# Mutating an antibody Fv against a START-like domain-containing protein

The target is a START-like domain-containing protein from a Bacteroidota bacterium.

Target sequence: MVERVKLDLEFVIKSSPTILFQYLSTPSGLVEWFCDDVNIKGSKSYIFFWDGEENPAELVKKVNGKLVKFKLLNNPAEEYFQFEVTKDELTGDIGLLITDFVDADEVEDMNMIWESQVSDLRHALGLA

Starting Fv, numbered sequentially along each chain: VH: QVQLKESGPGLVAPSQSLSITCTVSGFSLTTKLVNWVRQPPGKGLEWLGMILRKGSPKYNSALKSRLSISKDNSKSQVFLKMNSLHTDDTARYYCARLIGGLLDYWGQGTTLTVSS VL: DIQMTQSPASLSASVGETVTITCRASGNIDIYLAWYQQKQGKSPQLLVYYTDQLADGVPSRFSGSGSGTQYSLKINSLQPEDFGSYYCQHNLDWPLTFGGGTKLEIK

The two are predicted to dock like this:
């Protein structure tokens, strides 16, 4: 039996918080880096697609310019993934904090996957 | 330099089908998204649809039953097909690159006239 | 689907005047609103994005504002090159609908 652990990753993203948040929170933004496709039904029911596979989700929380939280319906009820826009108090740097839940033996693989997706995000933002 | 160019038939009879090709350069269709927009003479812009990175389309709800959008990544081409044309489909048809939900580069557009 | 209602449909103004164009969404689009400028005989060009961010090369006399369902584009000290048509578009979710447009003519 593999334990599920909380994964928190932080990335510096040299973008305005407004521009970054659009990429974290809208279908048109998310399809440029996070997923292959996404559909919304109603206000909170999402379906994310990776490699043709449907991943039904619910938008649990959205704070404009700050945070968006999703719950994958096939995962345990306490699990989620979350994107949060952060600002370094000293440098003013804008960051992206990603929260996910993963199998304890997959932490390094998931770190690499998130790093690859964030690289796509930087490219979409014109940063790399 | 990013460029998009539309190529189409110019004149088509009612009830026939439209096929327009958008040829792109300066970016890859495997990573960037292309949208179709039309503009009837003297009127406004109407979003028609788009094609996602892996080939799934999104369509204008009112036109969905008549539209088909596809692409060929290796040829750098995006295709717009529309069936059952009528004179109200007379317009200038544009392809445009989507980035961040925004249409940052547009082709010159190609005019379609639907007339008997 | 979210519909965009743009007003006025046409507007006549003199060089040096300040004009305002408005756009209303049929549902909350947060801040995900763009403005496009189309000069006569040309393709549209991105002017403002995410409500108030100017696209590269756009003069500071242009400004956007709004939130929720109400948005505005303001042009201070109107110049001859500003005449043409202006369109709003939301980019919250598909379909990415445009407003009906505003034709800005110089008196």
């Amino acid at each position: 039996m593999v334990e599920r652990v909380k994964l928190d990753l932080e990335f510096v993203i040299k973008s305005s918080p407004t521009i970054l948040f659009q990429y974290l929170s809208t279908p048109s933004g998310l399809v440029e880096w996070f997923c292959d496709d996404v559909n919304i039904k109603g206000s909170k029911s999402y379906i994310f697609f990776w490699d043709g596979e449907e991943n039904p989700a619910e938008l649990v929380k959205k704070v404009n310019g700050k945070l968006v939280k999703f719950k994958l319906l096939n995962n345990p009820a306490e699990e989620y993934f979350q994107f949060e826009v952060t600002k370094d108090e000293l440098t003013g740097d804008i960051g992206l904090l990603i929260t996910d839940f993963v199998d304890a033996d997959e932490v390094e693989d998931m770190n690499m996957i998130w790093e690859s997706q964030v690289s796509d995000l930087r490219h979409a933002l014109g940063l790399a | 330099q990013v460029q998009l160019k539309e190529s189409g038939p110019g004149l088509v009879a009612p009830s026939q089908s439209l096929s327009i090709t958008c040829t792109v350069s300066g970016f890859s269709l495997t990573t960037k998204l292309v949208n179709w927009v039309r503009q009837p003479p003297g009127k406004g812009l109407e979003w028609l649809g788009m094609i996602l990175r892996k080939g799934s389309p999104k369509y204008n709800s009112a036109l969905k039953s008549r539209l088909s959008i596809s692409k060929d990544n290796s040829k750098s081409q995006v295709f717009l097909k529309m069936n059952s044309l009528h004179t109200d489909d007379t317009a200038r048809y544009y392809c445009a690159r989507l980035i961040g939900g925004l249409l940052d580069y547009w082709g010159q557009g190609t005019t379609l006239t639907v007339s008997s | 689907d979210i519909q965009m209602t743009q007003s006025p449909a046409s507007l006549s103004a003199s060089v040096g005047e300040t004009v305002t164009i408005t756009c209303r969404a049929s549902g909350n689009i947060d801040i995900y609103l763009a403005w496009y400028q189309q000069k006569q005989g040309k393709s549209p060009q991105l002017l403002v994005y995410y409500t108030d961010q100017l696209a590269d090369g756009v003069p500071s006399r242009f400004s956007g504002s709004g939130s929720g369902t109400q948005y505005s584009l303001k042009i201070n000290s109107l110049q001859p090159e500003d005449f043409g048509s202006y369109y709003c578009q939301h980019n919250l979710d598909w379909p990415l609908t445009f407003g009906g447009g505003t034709k800005l003519e110089i008196k």

Every structure and effect on binding described here comes from computation, not experiment.

## 1. VH R53H and VH K54F

In CDR-H2, VH R53 hydrogen-bonds to the backbone of target V31 and C35, and VH K54 forms salt bridges with target D36 and D51. What consequence does combining R53H and K54F have for binding?

Prediction: Modelled binding becomes much weaker. The histidine only grazes target V31 and E32, and the phenylalanine meets target D36 without pairing its charge. Lost polar contacts probably explain this, though neither mutation is tested alone.

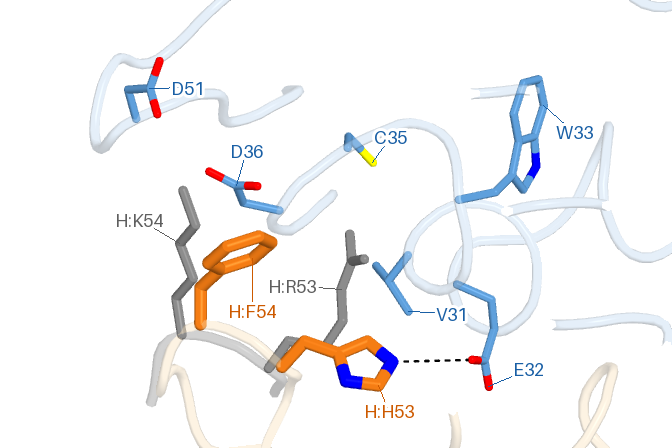
VH R53H and K54F near target V31, C35, D36 and D51, with old side chains gray, new ones orange and target residues blue. Dashes in these pictures mark polar contacts in a single prediction; the description keeps to bonds found in a majority of the models.

## 2. VL Q53E

VL Q53, in CDR-L2, has no consistent target contact. Would Q53E make the binder better?

Prediction: Probably, yes. The glutamate lies against target T18 and hydrogen-bonds to it, plausibly because a carboxylate suits threonine's hydroxyl. VL W94 also gains a hydrogen bond to the backbone of target V38. This candidate becomes the parent sequence.

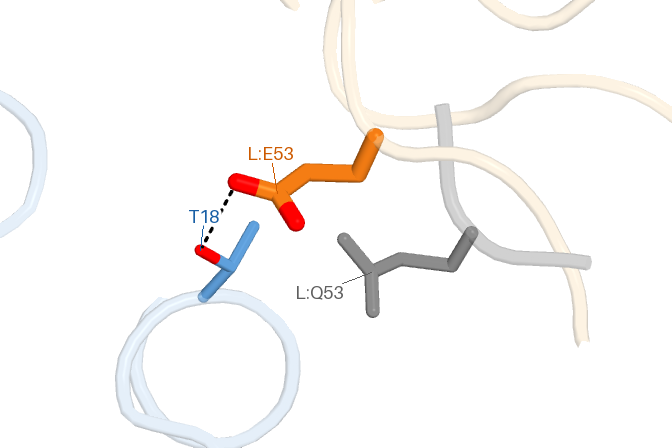
VL Q53E beside target T18.

## 3. VH G100A

The backbone of VH G100, in CDR-H3, hydrogen-bonds to target Y23 and E32. Does G100A compromise binding?

Prediction: It doesn't; it is expected to strengthen it. Alanine nestles against target Q22 and Y23, and its backbone bonds to target S28 and E32. The methyl group likely fills a small gap, outweighing the loss of VL E53's hydrogen bond. G100A joins the parent sequence.

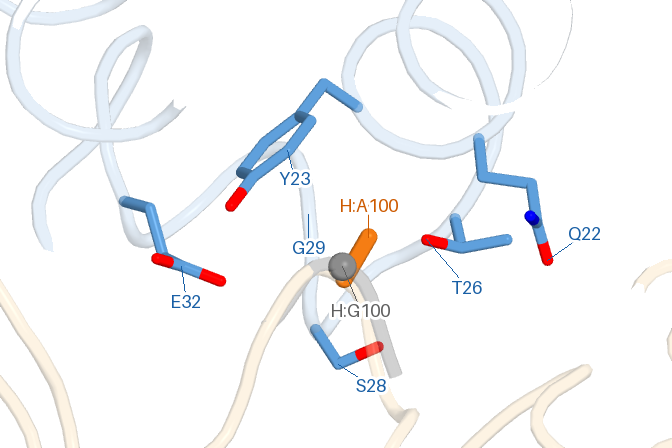
VH G100A among target Q22, Y23, S28 and E32.

## 4. VL Y32I

VL Y32, in CDR-L1, rests against target Q22 and T26 and hydrogen-bonds to target S25 and K62. Does the Y32I variant lose or gain affinity relative to the parent sequence?

Prediction: It loses a great deal of predicted affinity. Of those partners, isoleucine keeps only T26, presumably because it lacks both the broad ring and the hydroxyl.

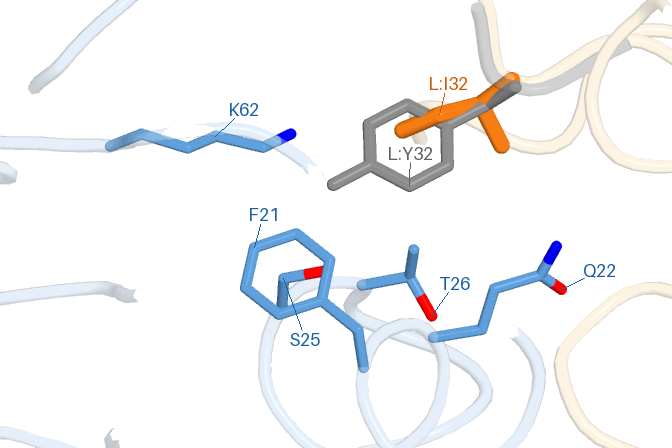
VL Y32I with target Q22, S25, T26 and K62.

## 5. VH A100G and VH G101F

In CDR-H3, VH A100 touches target Q22 and Y23, and the backbone of VH G101 hydrogen-bonds to target S28. What do A100G and G101F together do to binding?

Prediction: Computed binding becomes far weaker, and the complex is too uncertain for its contacts to be read. Earlier designs tolerate glycine at VH 100, so suspicion falls mainly on the phenylalanine, which may crowd the loop.

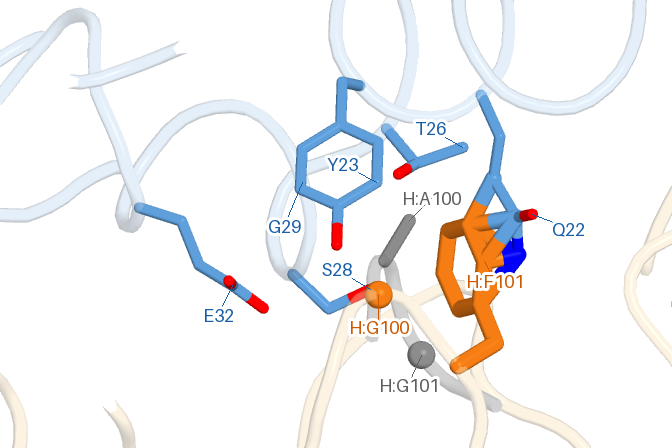
VH A100G and G101F near target Q22, Y23, S28 and E32.

## 6. VH L52Y

VH L52, in CDR-H2, sits against target V31 and D37. Would L52Y improve the binder?

Prediction: Probably not; it looks worse. Tyrosine keeps both contacts and adds a hydrogen bond to target D37. However, VH R53 loses its bond to target C35, and VH K54 its salt bridge to target D51, suggesting that the larger ring displaces its neighbours.

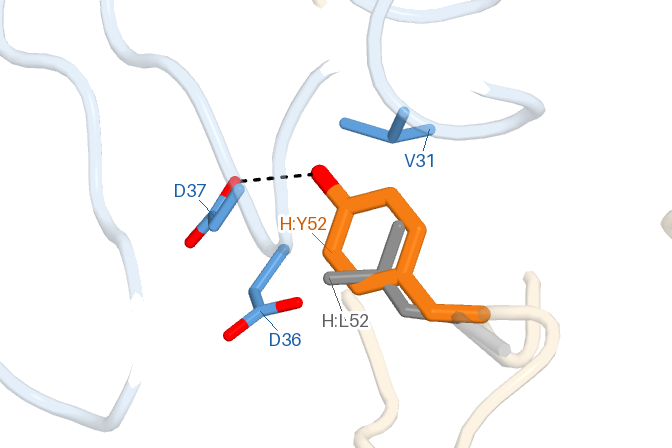
VH L52Y beside target V31, D36 and D37.

## 7. VL A55E

VL A55, in CDR-L2, makes no lasting contact with the target. Is binding compromised by A55E?

Prediction: No, predicted binding is about the same. Glutamate finds no partner either, so this position seems to lie outside the interface. The parent sequence keeps alanine.

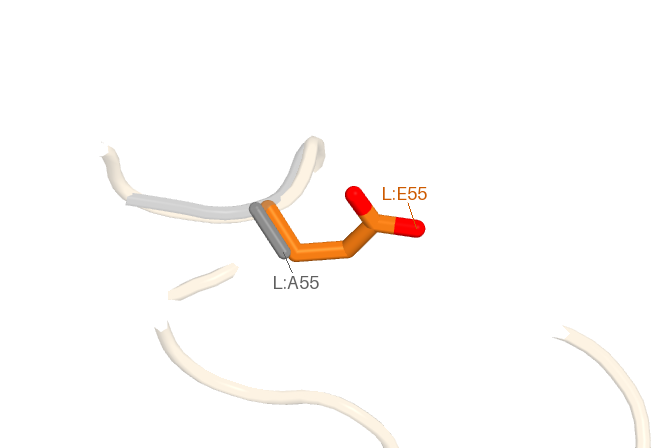
VL A55E, with no target residue close enough to draw.

## 8. VH L102N

VH L102, in CDR-H3, only brushes target I19 and Q22. Does the L102N candidate lose or gain affinity?

Prediction: It is expected to lose affinity. Asparagine hydrogen-bonds to target Q22, but VL Y32 loses its packing there, and VL Y49 its packing with target I19. Leucine may help position these tyrosines in a way a polar residue cannot.

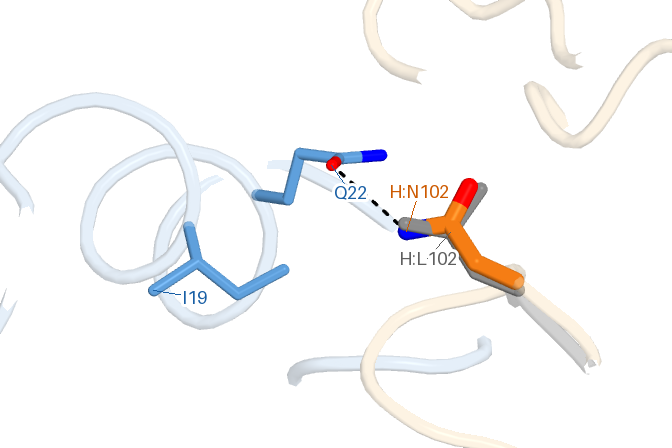
VH L102N near target I19 and Q22.

## 9. VH L102Q and VL Y49V

Framework residue VL Y49 leans on target I19, which VH L102 skims. How does pairing VH L102Q with VL Y49V affect binding?

Prediction: Binding becomes much weaker in the model. Glutamine scarcely reaches target Q22, and valine has no stable target contact. Reduced hydrophobic cover around target I19 is a plausible cause, though each mutation's share is unknown.

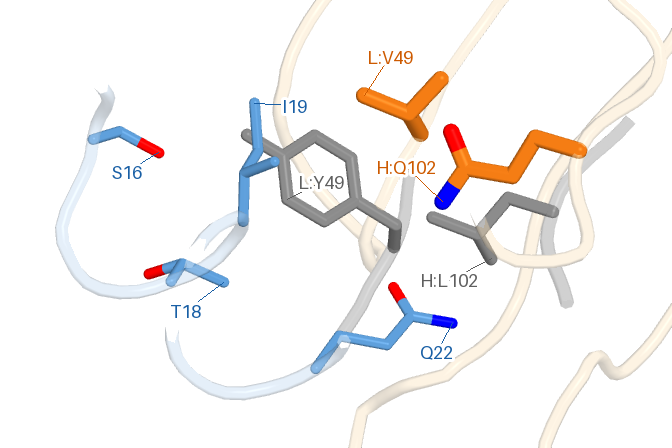
VH L102Q and VL Y49V near target T18, I19 and Q22.

## 10. VL Y49G

The parent sequence still has VL Y49 against target I19. Would Y49G alone make a better binder?

Prediction: Probably not; it looks far worse. Glycine loses that contact, and although VL Y50 now meets target I19, several VH contacts disappear. The ring at VL 49 may steady the whole Fv's placement.

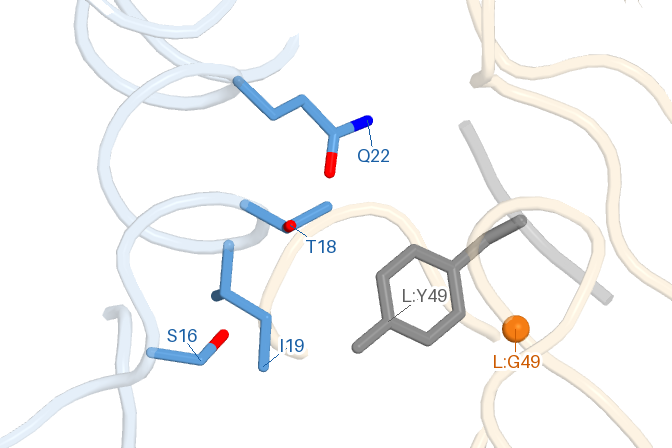
VL Y49G with target S16, T18, I19 and Q22.

## 11. VL D30G

VL D30, in CDR-L1, forms a salt bridge with target K62 and a hydrogen bond with target N64. Does D30G compromise binding?

Prediction: Yes, modelled binding is severely compromised. Glycine makes neither interaction. The charge pair likely anchors this loop, and glycine's flexibility may add to the cost.

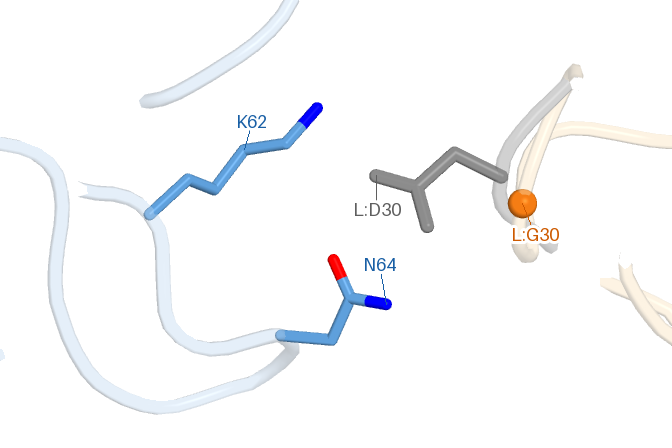
VL D30G beside target K62 and N64.

## 12. VH A100Y

VH A100 fits against target Q22 and Y23, its backbone bonded to target S28 and E32. Is affinity lost or gained with A100Y?

Prediction: Computed affinity falls sharply. Tyrosine reaches target I19, Y23 and L125, hydrogen-bonding to the latter two, but both original backbone bonds go, as do CDR-H2 links to target C35 and D51. The site seems to accommodate a methyl group, whereas a ring forces rearrangement.

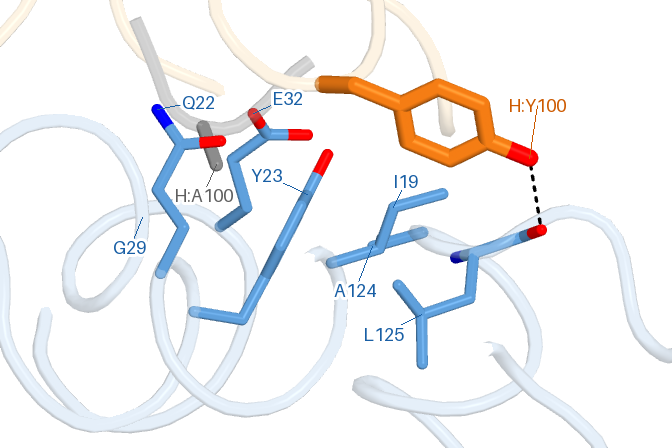
VH A100Y among target I19, Q22, Y23, E32 and L125.

## 13. VL Y32R

VL Y32 engages target Q22, S25, T26 and K62. What consequence does Y32R have for binding?

Prediction: Binding is expected to become much weaker. Arginine still contacts the first three, but puts a positive charge near target K62, probably causing repulsion. Like isoleucine, it gives up the ring and the hydrogen bond to that lysine.

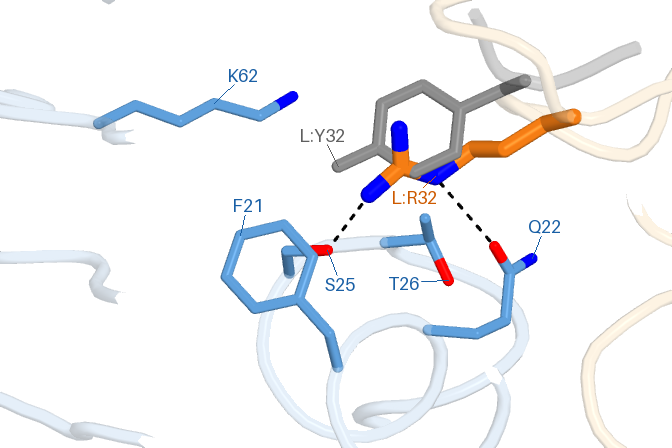
VL Y32R with target Q22, S25, T26 and K62.

## 14. VH R53I

In the parent sequence, VH R53 bonds to the backbone of target V31 and C35, lies along target E32 and W33, and pairs with target D120. Would R53I make the binder better?

Prediction: Probably not; it looks much worse. Isoleucine retains only a faint contact with target V31. Arginine's reach, charge and hydrogen-bond donors appear hard to replace, consistent with the histidine-bearing first candidate.

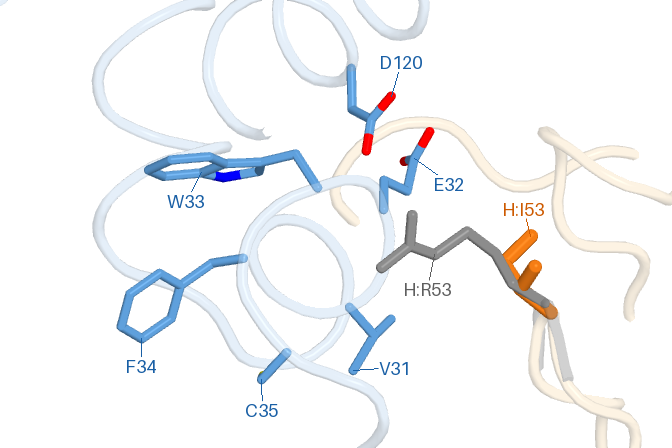
VH R53I near target V31, E32, W33, C35 and D120.

## 15. VH K32N and VH L98S

VH K32, in CDR-H1, touches target A124 and bonds to its backbone, while VH L98, in CDR-H3, grazes target S28 and E32. Do K32N and L98S together compromise binding?

Prediction: They don't; they strengthen predicted binding. Asparagine keeps the backbone bond and adds a hydrogen bond to target E32, which serine just brushes. VL W94 gains contacts with target S28 and V31 as CDR-H3 gives up its backbone bonds to S28. The smaller residues may let the interface resettle, but neither can be credited alone. Both are carried forward.

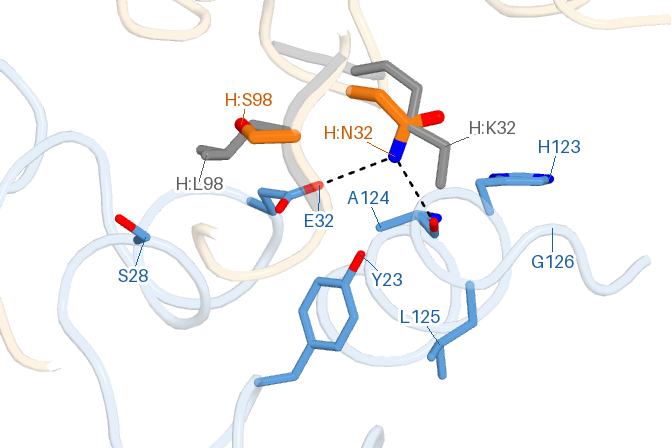
VH K32N and L98S near target S28, E32 and A124.

## What this target wants from a binder

The best design combines VL Q53E with VH K32N, L98S and G100A. It is predicted to bind far better than the starting Fv, through a confidently modelled interface.

Final sequence: VH: QVQLKESGPGLVAPSQSLSITCTVSGFSLTTNLVNWVRQPPGKGLEWLGMILRKGSPKYNSALKSRLSISKDNSKSQVFLKMNSLHTDDTARYYCARSIAGLLDYWGQGTTLTVSS VL: DIQMTQSPASLSASVGETVTITCRASGNIDIYLAWYQQKQGKSPQLLVYYTDELADGVPSRFSGSGSGTQYSLKINSLQPEDFGSYYCQHNLDWPLTFGGGTKLEIK

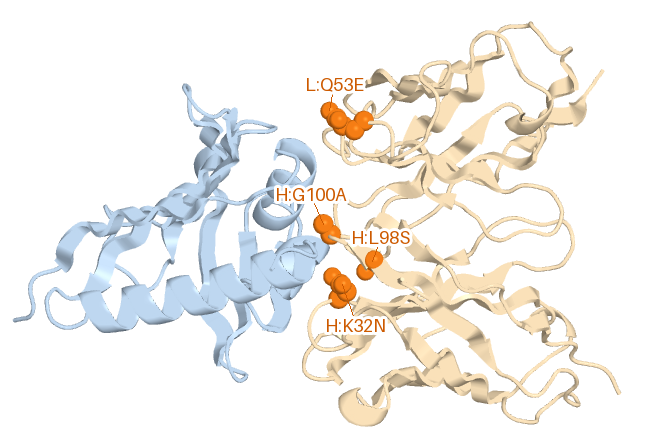
The whole final complex, with the target pale blue, the binder pale orange and the mutated side chains as orange spheres.

The predictions favor matched charges. Basic VH R53, K54 and K58 face the target's acidic D120, D36, D51 and D37, with the arginine also gripping exposed backbone. Target K62 calls for an acidic partner at VL 30 and no positive charge at VL 32.

Along the helical stretch from target T18 to E32, they favor tyrosines at VL 32 and 49, glutamate at VL 53, and a compact CDR-H3 tip of VH A100 and G101. Leucine does best among the residues tried at VH 52 and 102, and the small polar VH N32 and S98 help as a pair.

They argue against bulk at the CDR-H3 tip, shrinking those tyrosines and removing the charged anchors. They also caution against judging a mutation by its own new hydrogen bond, since VH L52Y and L102N each gain one while neighbours lose contacts and predicted binding declines.